User: The target is an acylphosphatase from Granulicatella, or possibly one domain of it: MITRQIRVWGRVQGVGFRFFTQQLAIQLEITGTVQNKMDGSVLAVAQGEPNAVNRFIERVKASTSPYGRVDRYEECSLMDAPLFTKFEII

The starting binder is an antibody Fv: VH: EVQLLESGGGVVQPGGSLRLSCAASGFTLSDHVMNWVRQAPGRGLEWVSAIIWDEDDTYYADSVKGRFTISRDNSKNTLYLQMNSLRAEDTAVYYCAKKDFEVGPDGRGQLKGYWGQGTLVTVSS VL: DIVMTQSPLSLPVTPGEPASISCRSSQSLLHLDVLTMLDWYLQKPGQSPQLLIYLASNRASGVPDRFSGSGSGTDFTLKISRVEAEDVGVYYCMQIKQLPPTFGQGTRLEIK

Computed backbone of the complex, before any changes:
């Protein structure tokens, strides 16, 4: 089990991005969170089986919303993340 | 409460123009993907146009490209569809529509669709 | 464009009986290898369309559990386990995989 974080900028707010990201997480059995940030970015935290987390991260980079566009991203691993039991929009 | 109210329909001759309006309340229009969908009498639904953020992020069905323009006025929270060079085939009820997601106390999202009542456009000689 | 084909186009049903509506797409509706980009709508007589099912299988807010959706790839089904009088109307599938979004022709469900 690993936890990774990704933050994306672009056309990522107002396009259902958090919703589609949650639906993707459910299908990949990922737990964690997704939230809008005040700078217009979206921040996702993904916890789960390493291959599933990596697939989740790659899909987020390609925009989870069919109306969205990811222009830039930053990603990292989280060493001290809490245990997530579901994937929440916060 | 989210509401969408269309207006501006009417009878027009082929080649004429109309501007449809969709007054939005209960949300900020510029923060959502907005759509126009039409339905010819006795026929099915046809997507017409969408606007995501601004005029650079507008999309049209092939049947209306070059004739219809989607836009919005953020100061009036109103979506528009400017229809030019109208044809008999454009006769339909026009709906504005959006999808929105609801977030429950457990953070689980669910979709809800919002549609206006529609406004009738009749293109007749 | 992705062409959506529904069958049947007319569906008379006895109340209390199940109903099934098929929708087929000309291309796969799979997005990101996992999300099925298909919605179902109901338009009751004299009303605007209402969302029933999103992403092939999820019920929209307020939709009774007698409605269910399934399918993936290019073949999709909407089922009503026990048809009620208020279920009368025209059902549309709609792909949201790519622009332009497109609807099926509609299936008119009627009580016989």
């Amino acid at each position: 089990m690993i936890t990774r974080q990704i933050r994306v900028w672009g056309r990522v707010q107002g396009v259902g991005f958090r919703f589609f990201t949650q639906q993707l997480a459910i299908q990949l059995e990922i737990t964690g969170t997704v939230q809008n940030k005040m700078d217009g970015s979206v921040l996702a935290v993904a916890q789960g089986e390493p291959n599933a987390v990596n697939r989740f991260i790659e899909r987020v980079k390609a925009s989870t919303s069919p109306y969205g566009r990811v222009d830039r991203y930053e990603e990292c691993s989280l060493m001290d993340a809490p245990l997530f039991t579901k994937f929440e929009i916060i | 409460e989210v509401q969408l109210l269309e207006s501006g329909g009417g009878v027009v001759q082929p080649g004429g123009s109309l501007r449809l309006s969709c007054a939005a309340s209960g949300f900020t229009l510029s923060d959502h993907v907005m759509n126009w969908v039409r339905q010819a009498p006795g026929r099915g639904l046809e997507w017409v146009s969408a606007i995501i953020w601004d005029e650079d992020d507008t999309y049209y069905a092939d049947s209306v490209k070059g004739r219809f323009t989607i836009s919005r006025d953020n100061s009036k929270n109103t979506l528009y569809l400017q229809m030019n060079s109208l044809r008999a085939e454009d006769t339909a009820v026009y709906y504005c529509a959006k999808k929105d997601f609801e977030v429950g106390p457990d953070g689980r999202g669910q979709l809800k669709g919002y549609w206006g009542q529609g406004t009738l456009v009749t293109v007749s000689s | 464009d992705i062409v959506m084909t529904q069958s049947p186009l007319s569906l008379p049903v006895t109340p209390g009986e199940p109903a099934s509506i098929s929708c087929r797409s000309s291309q796969s509706l799979l997005h990101l290898d996992v999300l099925t980009m298909l919605d179902w709508y109901l338009q009751k007589p004299g009303q605007s369309p209402q969302l029933l099912i999103y992403l092939a299988s999820n019920r929209a807010s307020g939709v009774p559990d007698r409605f269910s959706g399934s399918g993936s790839g290019t073949d999709f089904t909407l089922k009503i386990s026990r048809v009620e009088a208020e279920d009368v109307g025209v059902y549309y599938c709609m792909q949201i995989k790519q622009l332009p979004p497109t609807f099926g022709q509609g299936t008119r469900l009627e009580i016989k």

Where do they meet?

Model: The site spans a target helix carrying Phe19, Phe20, Gln22 and Gln23, another bearing Arg59, strand residues Arg11 and Ile89, and the loop from Ser63 to Tyr67. H: and L: mark the binder's heavy and light chains, each numbered sequentially, and unprefixed residues are the target's. Every structure and effect on binding here is a computed estimate, not a measurement.

User: For round one, would you rate L:Leu35Glu, in CDR-L1, as positive, negative or null for affinity?

Model: Strongly negative, most likely. The leucine rests against Gln23, whereas with glutamate the model cannot place the antibody reliably. A charge is probably costly so near the greasy Phe20 and Leu24. The starting design remains the baseline.

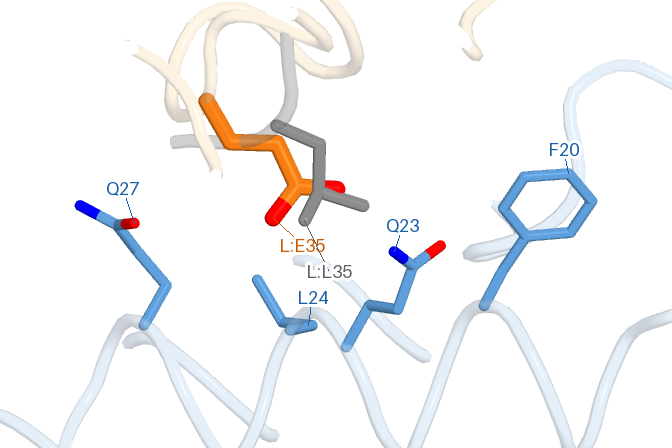
L:Leu35Glu beside Phe20, Gln23, Leu24 and Gln27, with the old side chain gray, the new one orange and the target blue. In every panel, a dashed line is a polar contact in that particular model; the text goes by what most predictions agree on, which may be fewer bonds.

User: What do H:Asp31Thr, L:Asp33Leu and L:Tyr54Leu together do to binding?

Model: It is predicted to become much weaker, with no dependable pose. In the baseline, H:Asp31 only grazes Gly14, L:Asp33 forms a salt bridge with Arg59, and framework residue L:Tyr54 lies against Phe19. Losing the charge pair or the ring could each hurt, but this round cannot separate them.

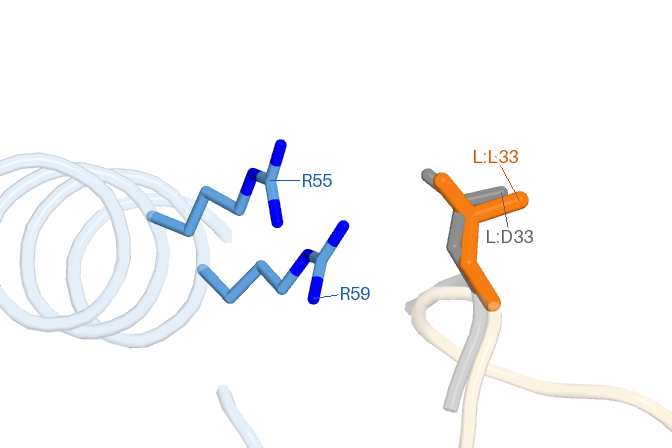
L:Asp33Leu with Arg55 and Arg59.

User: Does a variant with H:Ile52Lys and L:Leu32Glu retain less affinity than the baseline?

Model: Yes, far less is predicted, and the pose is again uncertain. H:Ile52, in CDR-H2, packs against Arg11 and Tyr67, so lysine there may repel the arginine. L:Leu32, in CDR-L1, leans on Arg59 and Thr64 while hydrogen bonding to Arg59 through its backbone. Both edits put a charge where a hydrophobic side chain fits.

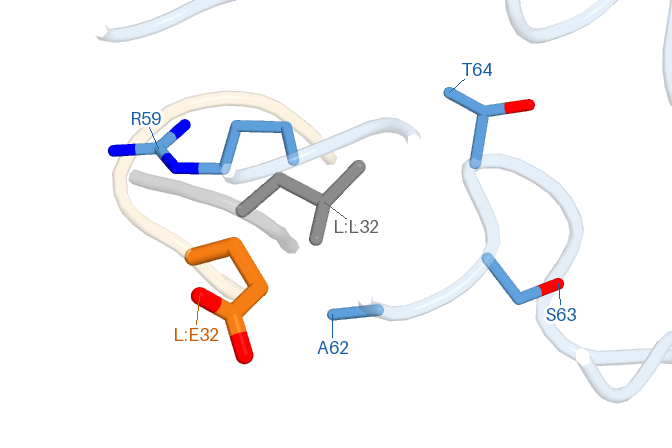
L:Leu32Glu near Arg59, Ser63 and Thr64.

User: How would you rate L:Ile96Phe, in CDR-L3?

Model: Positive for affinity, most likely, and it becomes the baseline. Isoleucine hardly reaches Pro66, while phenylalanine packs against both Pro66 and Phe20. The longer, flat side chain seems to fill a gap between those rings. H:Phe101 also trades Arg18 and Ile89 for Gly16 and Phe20, and L:His31 gains a hydrogen bond to the Ser63 backbone.

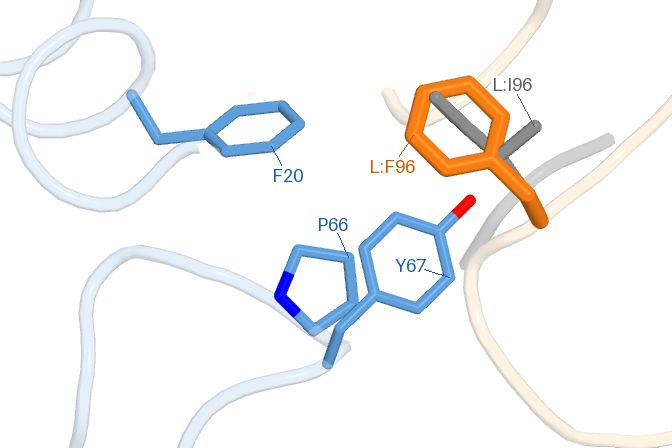
L:Ile96Phe with Phe20, Pro66 and Tyr67.

User: What consequence do L:Leu32Tyr and L:Leu55Ser have?

Model: Predicted binding becomes much weaker, and no convincing pose emerges. Tyrosine may be too bulky for the leucine's place against Arg59 and Thr64. Serine, in CDR-L2, probably covers little of Phe19 and Gln23, where L:Leu55 sits. Either could be responsible.

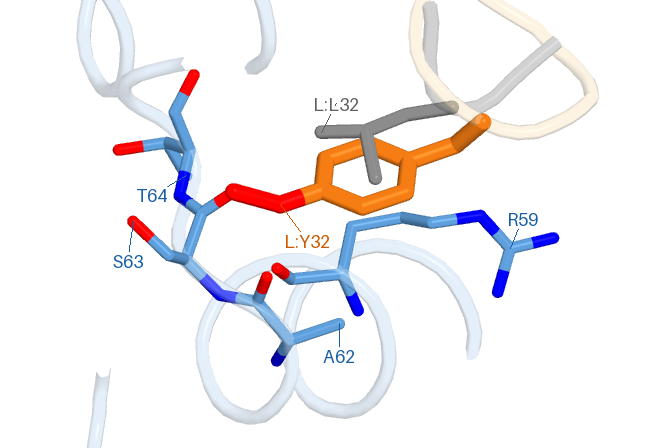
L:Leu32Tyr near Arg59, Ser63 and Thr64.

User: With L:Met37Phe and L:Leu55Phe, is less affinity retained?

Model: Yes, much less, by prediction. L:Phe37, in CDR-L1, keeps methionine's contacts with Phe20 and Pro66, and L:Phe55 adds Phe20 to Phe19 and Gln23. However, H:Phe101 loses Gly16 and Phe20, and the H:Asp106 backbone loses its hydrogen bond to Lys86. Two extra rings may overcrowd the space around Phe20.

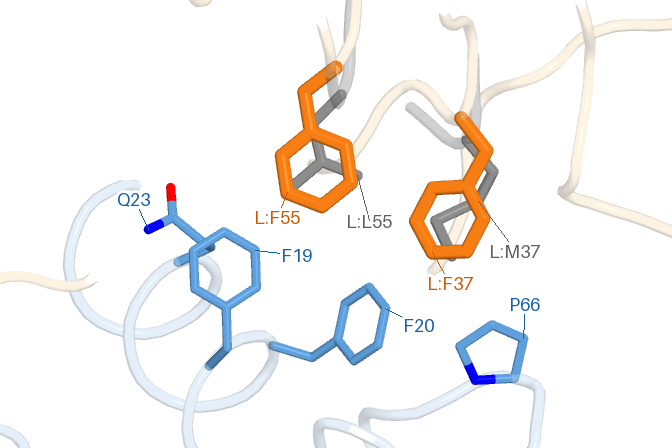
L:Leu55Phe and L:Met37Phe around Phe19, Phe20, Gln23 and Pro66.

User: Is the pair H:Val103Pro and L:Met37Leu positive, negative or null?

Model: Most likely positive, and both edits join the baseline. Proline keeps valine's contact with Ile89 and may stiffen CDR-H3. L:Leu37 stays on Pro66 but gives up Phe20, perhaps leaving room for neighbouring rings. L:Leu32 gains Leu24, although the hydrogen bonds to Lys86 and Ser63 disappear. Neither edit can take the credit alone.

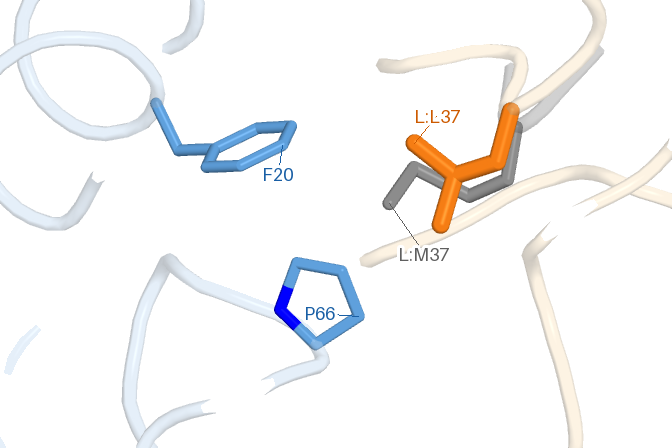
L:Met37Leu with Phe20 and Pro66.

User: What happens to binding with H:Trp53Gln, H:Gln110Glu and L:Asn58Lys?

Model: It is predicted to stay about the same, so the baseline stands. Like tryptophan, H:Gln53 in CDR-H2 packs against Arg11 and hydrogen bonds to the Gln13 backbone. Either residue at H:110, in CDR-H3, merely brushes Phe19. L:Lys58, in CDR-L2, just reaches Gln23, where asparagine has no lasting contact.

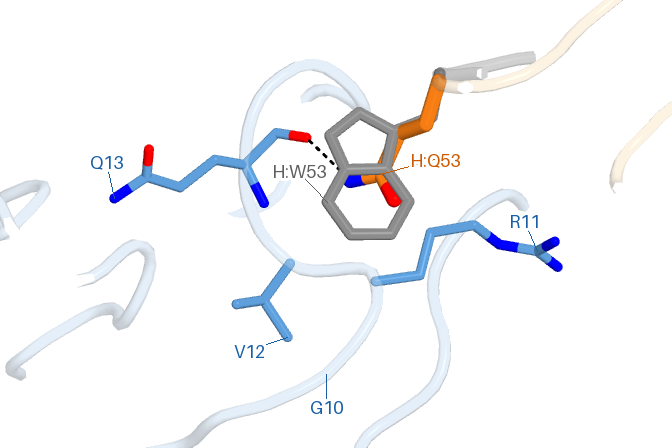
H:Trp53Gln along Gly10, Arg11, Val12 and Gln13.

User: Does combining H:Trp53Gln with L:Phe96Thr leave less affinity?

Model: Yes, less is predicted. Glutamine again preserves the Arg11 and Gln13 contacts, but threonine loses Phe20 and only skims Pro66 and Tyr67. That makes the missing ring the likelier cause.

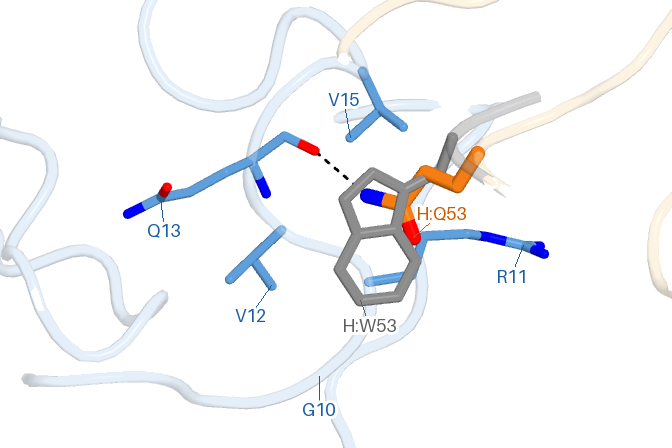
H:Trp53Gln with Arg11, Gln13 and Val15.

User: How does H:Trp53Gln rate by itself?

Model: Null for affinity, most likely, and tryptophan stays. Both side chains can lie along Arg11 and offer an NH group to the Gln13 backbone, so the large ring appears dispensable. This points to L:Phe96Thr for the previous loss.

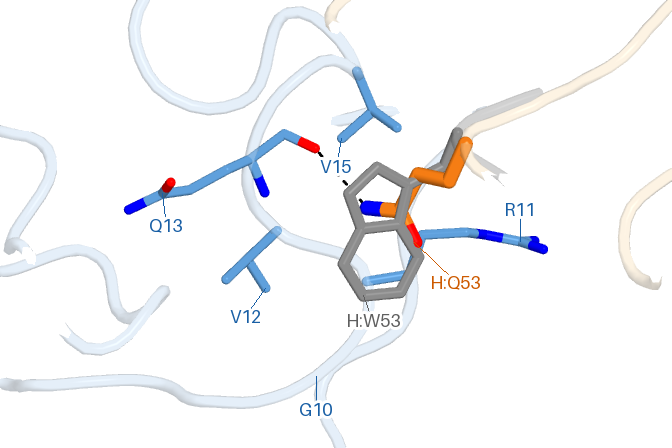
H:Trp53Gln beside Arg11, Val12 and Gln13.

User: What follows from H:Gly107Leu, H:Arg108Thr and L:Leu32Glu?

Model: Binding is expected to become much weaker. In CDR-H3, the H:Gly107 backbone hydrogen bonds to Gln22 and the Ile89 backbone. Leucine loses both, perhaps because that close approach leaves no room for a side chain. H:Thr108 loses arginine's faint touch on Gln22, and H:Gly109 loses its bond there too. L:Glu32 holds Arg59 but drops Leu24 and Thr64, so the damage may come from both chains.

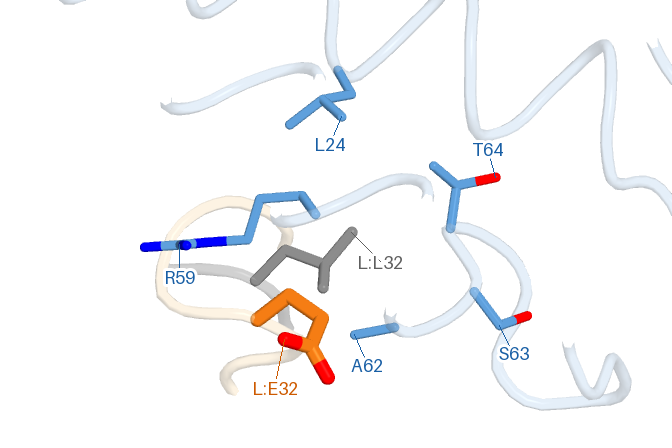
L:Leu32Glu among Leu24, Arg59 and Thr64.

User: Does the variant with H:Trp53Tyr, H:Gly107Ser and L:Leu55Phe hold less affinity?

Model: Yes, far less in the prediction. H:Tyr53 stays on Arg11 and hydrogen bonds to the backbones of Gly10, Val12 and Gln13. H:Ser107 keeps Gln22 and touches Lys86 and Glu88, but loses the backbone pairing with Ile89. L:Phe55 again reaches Phe20, while L:Phe96 loses Pro66 and both L:Leu32 and L:Leu35 lose Leu24. The new contacts apparently cannot make up for those displaced, though no single edit is isolated.

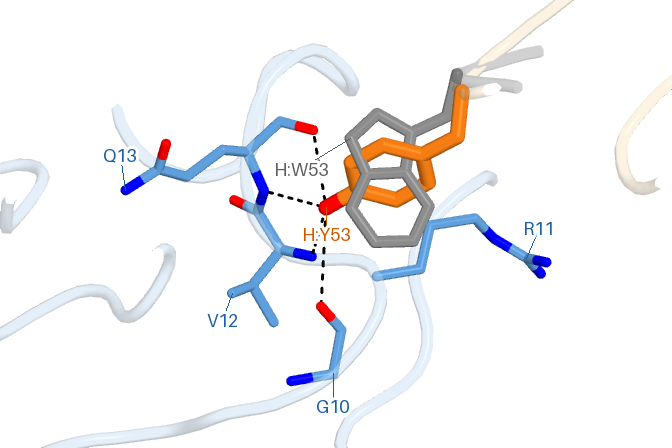
H:Trp53Tyr with Gly10, Arg11, Val12 and Gln13.

User: What is your rating for H:Gln110Glu alone?

Model: Most likely null for affinity, so it is not kept. Glutamine and glutamate both make only glancing contact with Phe19, and the charge probably matters little at the rim of the interface.

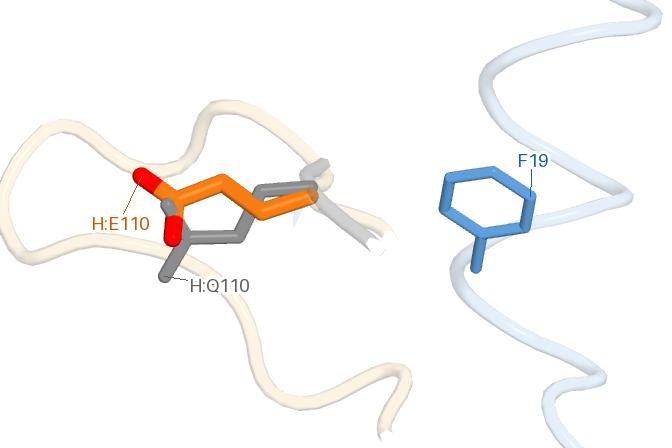
H:Gln110Glu near Phe19.

User: What does L:Phe96Thr do on its own?

Model: Predicted binding becomes weaker, as it does alongside H:Trp53Gln. Threonine just grazes Pro66 and Tyr67, and seems too short to span Phe20 and Pro66 as the ring does.

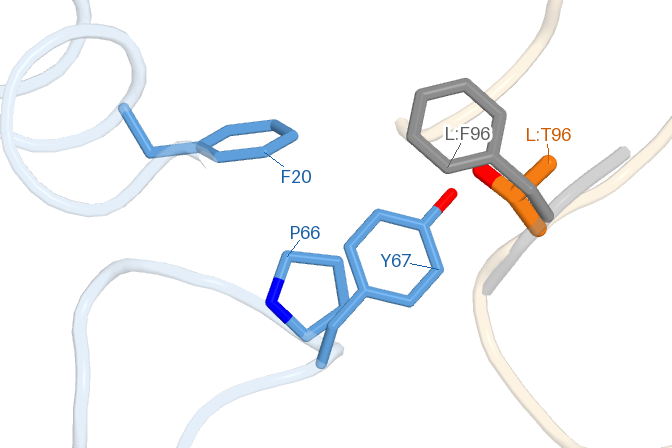
L:Phe96Thr with Phe20, Pro66 and Tyr67.

User: Is less affinity left after H:His32Gln, H:Leu111Tyr and L:Phe96Leu?

Model: Yes, the model suggests far less, and the pose shifts. H:Gln32, in CDR-H1, loses histidine's light touch on Gly14. H:Tyr111, in CDR-H3, keeps Phe19 and adds Gln23 and a hydrogen bond to Gln22. L:Leu96 exchanges packing on Phe20 and Pro66 for a backbone hydrogen bond to Tyr67. H:Ile52 and H:Trp53 both stop packing against Arg11. The lost ring plausibly contributes, but so might the bulkier tyrosine.

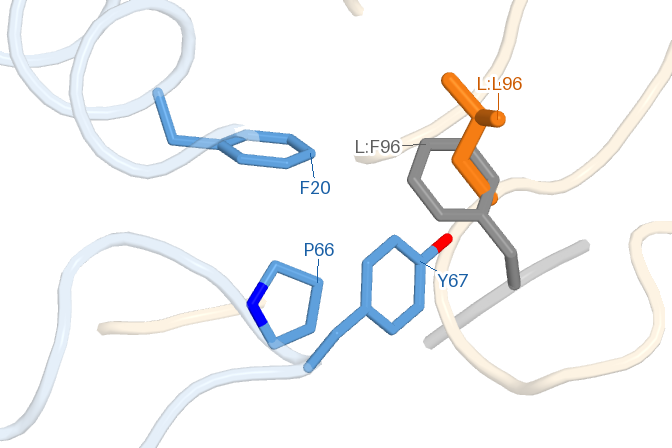
L:Phe96Leu with Phe20, Pro66 and Tyr67.

User: Would H:Tyr59Arg, in CDR-H2, be positive, negative or null?

Model: Null for affinity, most likely, and tyrosine stays. Its hydrogen bond to Arg11 gives way to two positive charges close together. That looks unfavorable, and the contacts do not explain why it is tolerated.

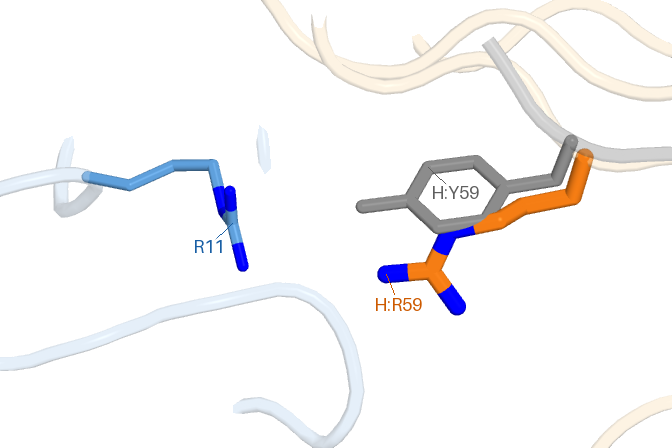
H:Tyr59Arg beside Arg11.

User: What is the consequence of L:Phe96Ile?

Model: Binding is predicted to become much weaker. Restoring isoleucine replaces the packing on Phe20 and Pro66 with a backbone hydrogen bond to Tyr67. H:Phe101 slips from Gly16 and Phe20 back to Ile89, which H:Pro103 loses. Hydrophobicity alone seems insufficient here, and the ring may also help position CDR-H3.

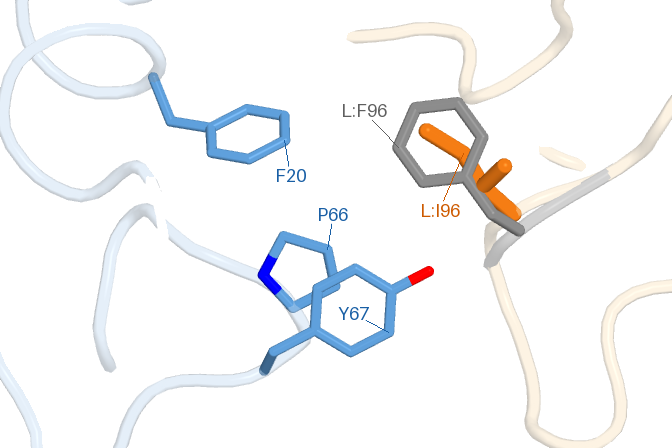
L:Phe96Ile with Phe20, Pro66 and Tyr67.

User: Does a variant with H:Gln110Glu, L:Lys97Arg and L:Leu99Phe retain less affinity than the baseline?

Model: No, it is predicted to hold more, and all three edits are kept. In CDR-L3, L:Leu99 has by now lost its initial contact with Tyr67, and phenylalanine restores it, ring against ring. Neither residue at L:97 touches the target consistently, H:Glu110 still only brushes Phe19, and L:Leu35 loses Leu24. L:Phe99 is the likeliest contributor, but it is never tested alone.

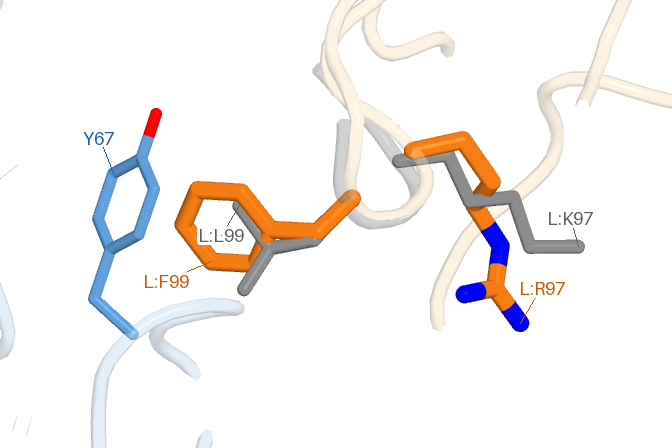
L:Leu99Phe and L:Lys97Arg with Tyr67.

User: Which design comes out best overall?

Model: That last one, which is predicted to bind far better than the start and has a confidently modelled interface. It carries H:Val103Pro, H:Gln110Glu, L:Met37Leu, L:Ile96Phe, L:Lys97Arg and L:Leu99Phe.

Its sequence is: VH: EVQLLESGGGVVQPGGSLRLSCAASGFTLSDHVMNWVRQAPGRGLEWVSAIIWDEDDTYYADSVKGRFTISRDNSKNTLYLQMNSLRAEDTAVYYCAKKDFEPGPDGRGELKGYWGQGTLVTVSS VL: DIVMTQSPLSLPVTPGEPASISCRSSQSLLHLDVLTLLDWYLQKPGQSPQLLIYLASNRASGVPDRFSGSGSGTDFTLKISRVEAEDVGVYYCMQFRQFPPTFGQGTRLEIK

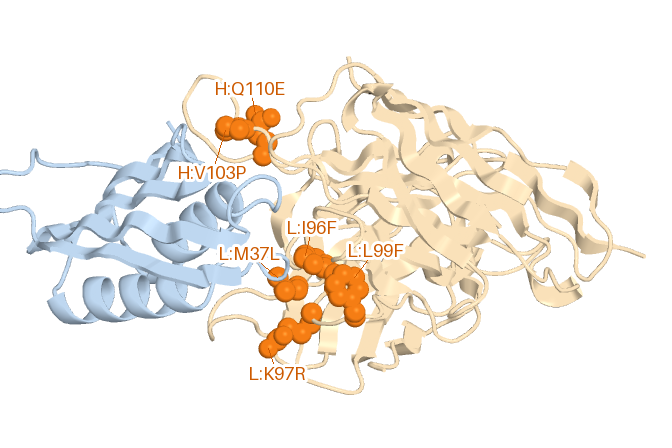
The final complex, with the target pale blue, the binder pale orange and side chains that differ from the start as orange spheres.

User: What does this target want from a binder?

Model: The predictions favor well-fitted hydrophobic cover over Phe19, Phe20, Pro66 and Tyr67. The clearest preference is phenylalanine at L:96, joined on Phe20 by H:Phe101. L:Tyr54, L:Leu55 and H:Leu111 cover Phe19. L:Leu37 on Pro66, L:Phe99 on Tyr67 and H:Pro103 on Ile89 are also favored, though only as parts of combined edits.

Around that core, the best model keeps leucines at L:32 and L:35, H:Ile52 against Arg11 and Tyr67, and aspartates at H:57 and L:33 paired with Arg11 and Arg59. Glycines at H:107 and H:109 bring the backbone to Gln22, with H:Gly107 also bonding to Ile89. H:53, H:59 and H:110 tolerate the substitutions tried singly.

The predictions argue against glutamate at L:35 and smaller, nonaromatic residues at L:96. Less certainly, because the evidence comes from combined edits, they discourage charges at L:32 or H:52, any side chain at H:107, and extra rings at L:37 or L:55 that may crowd Phe20.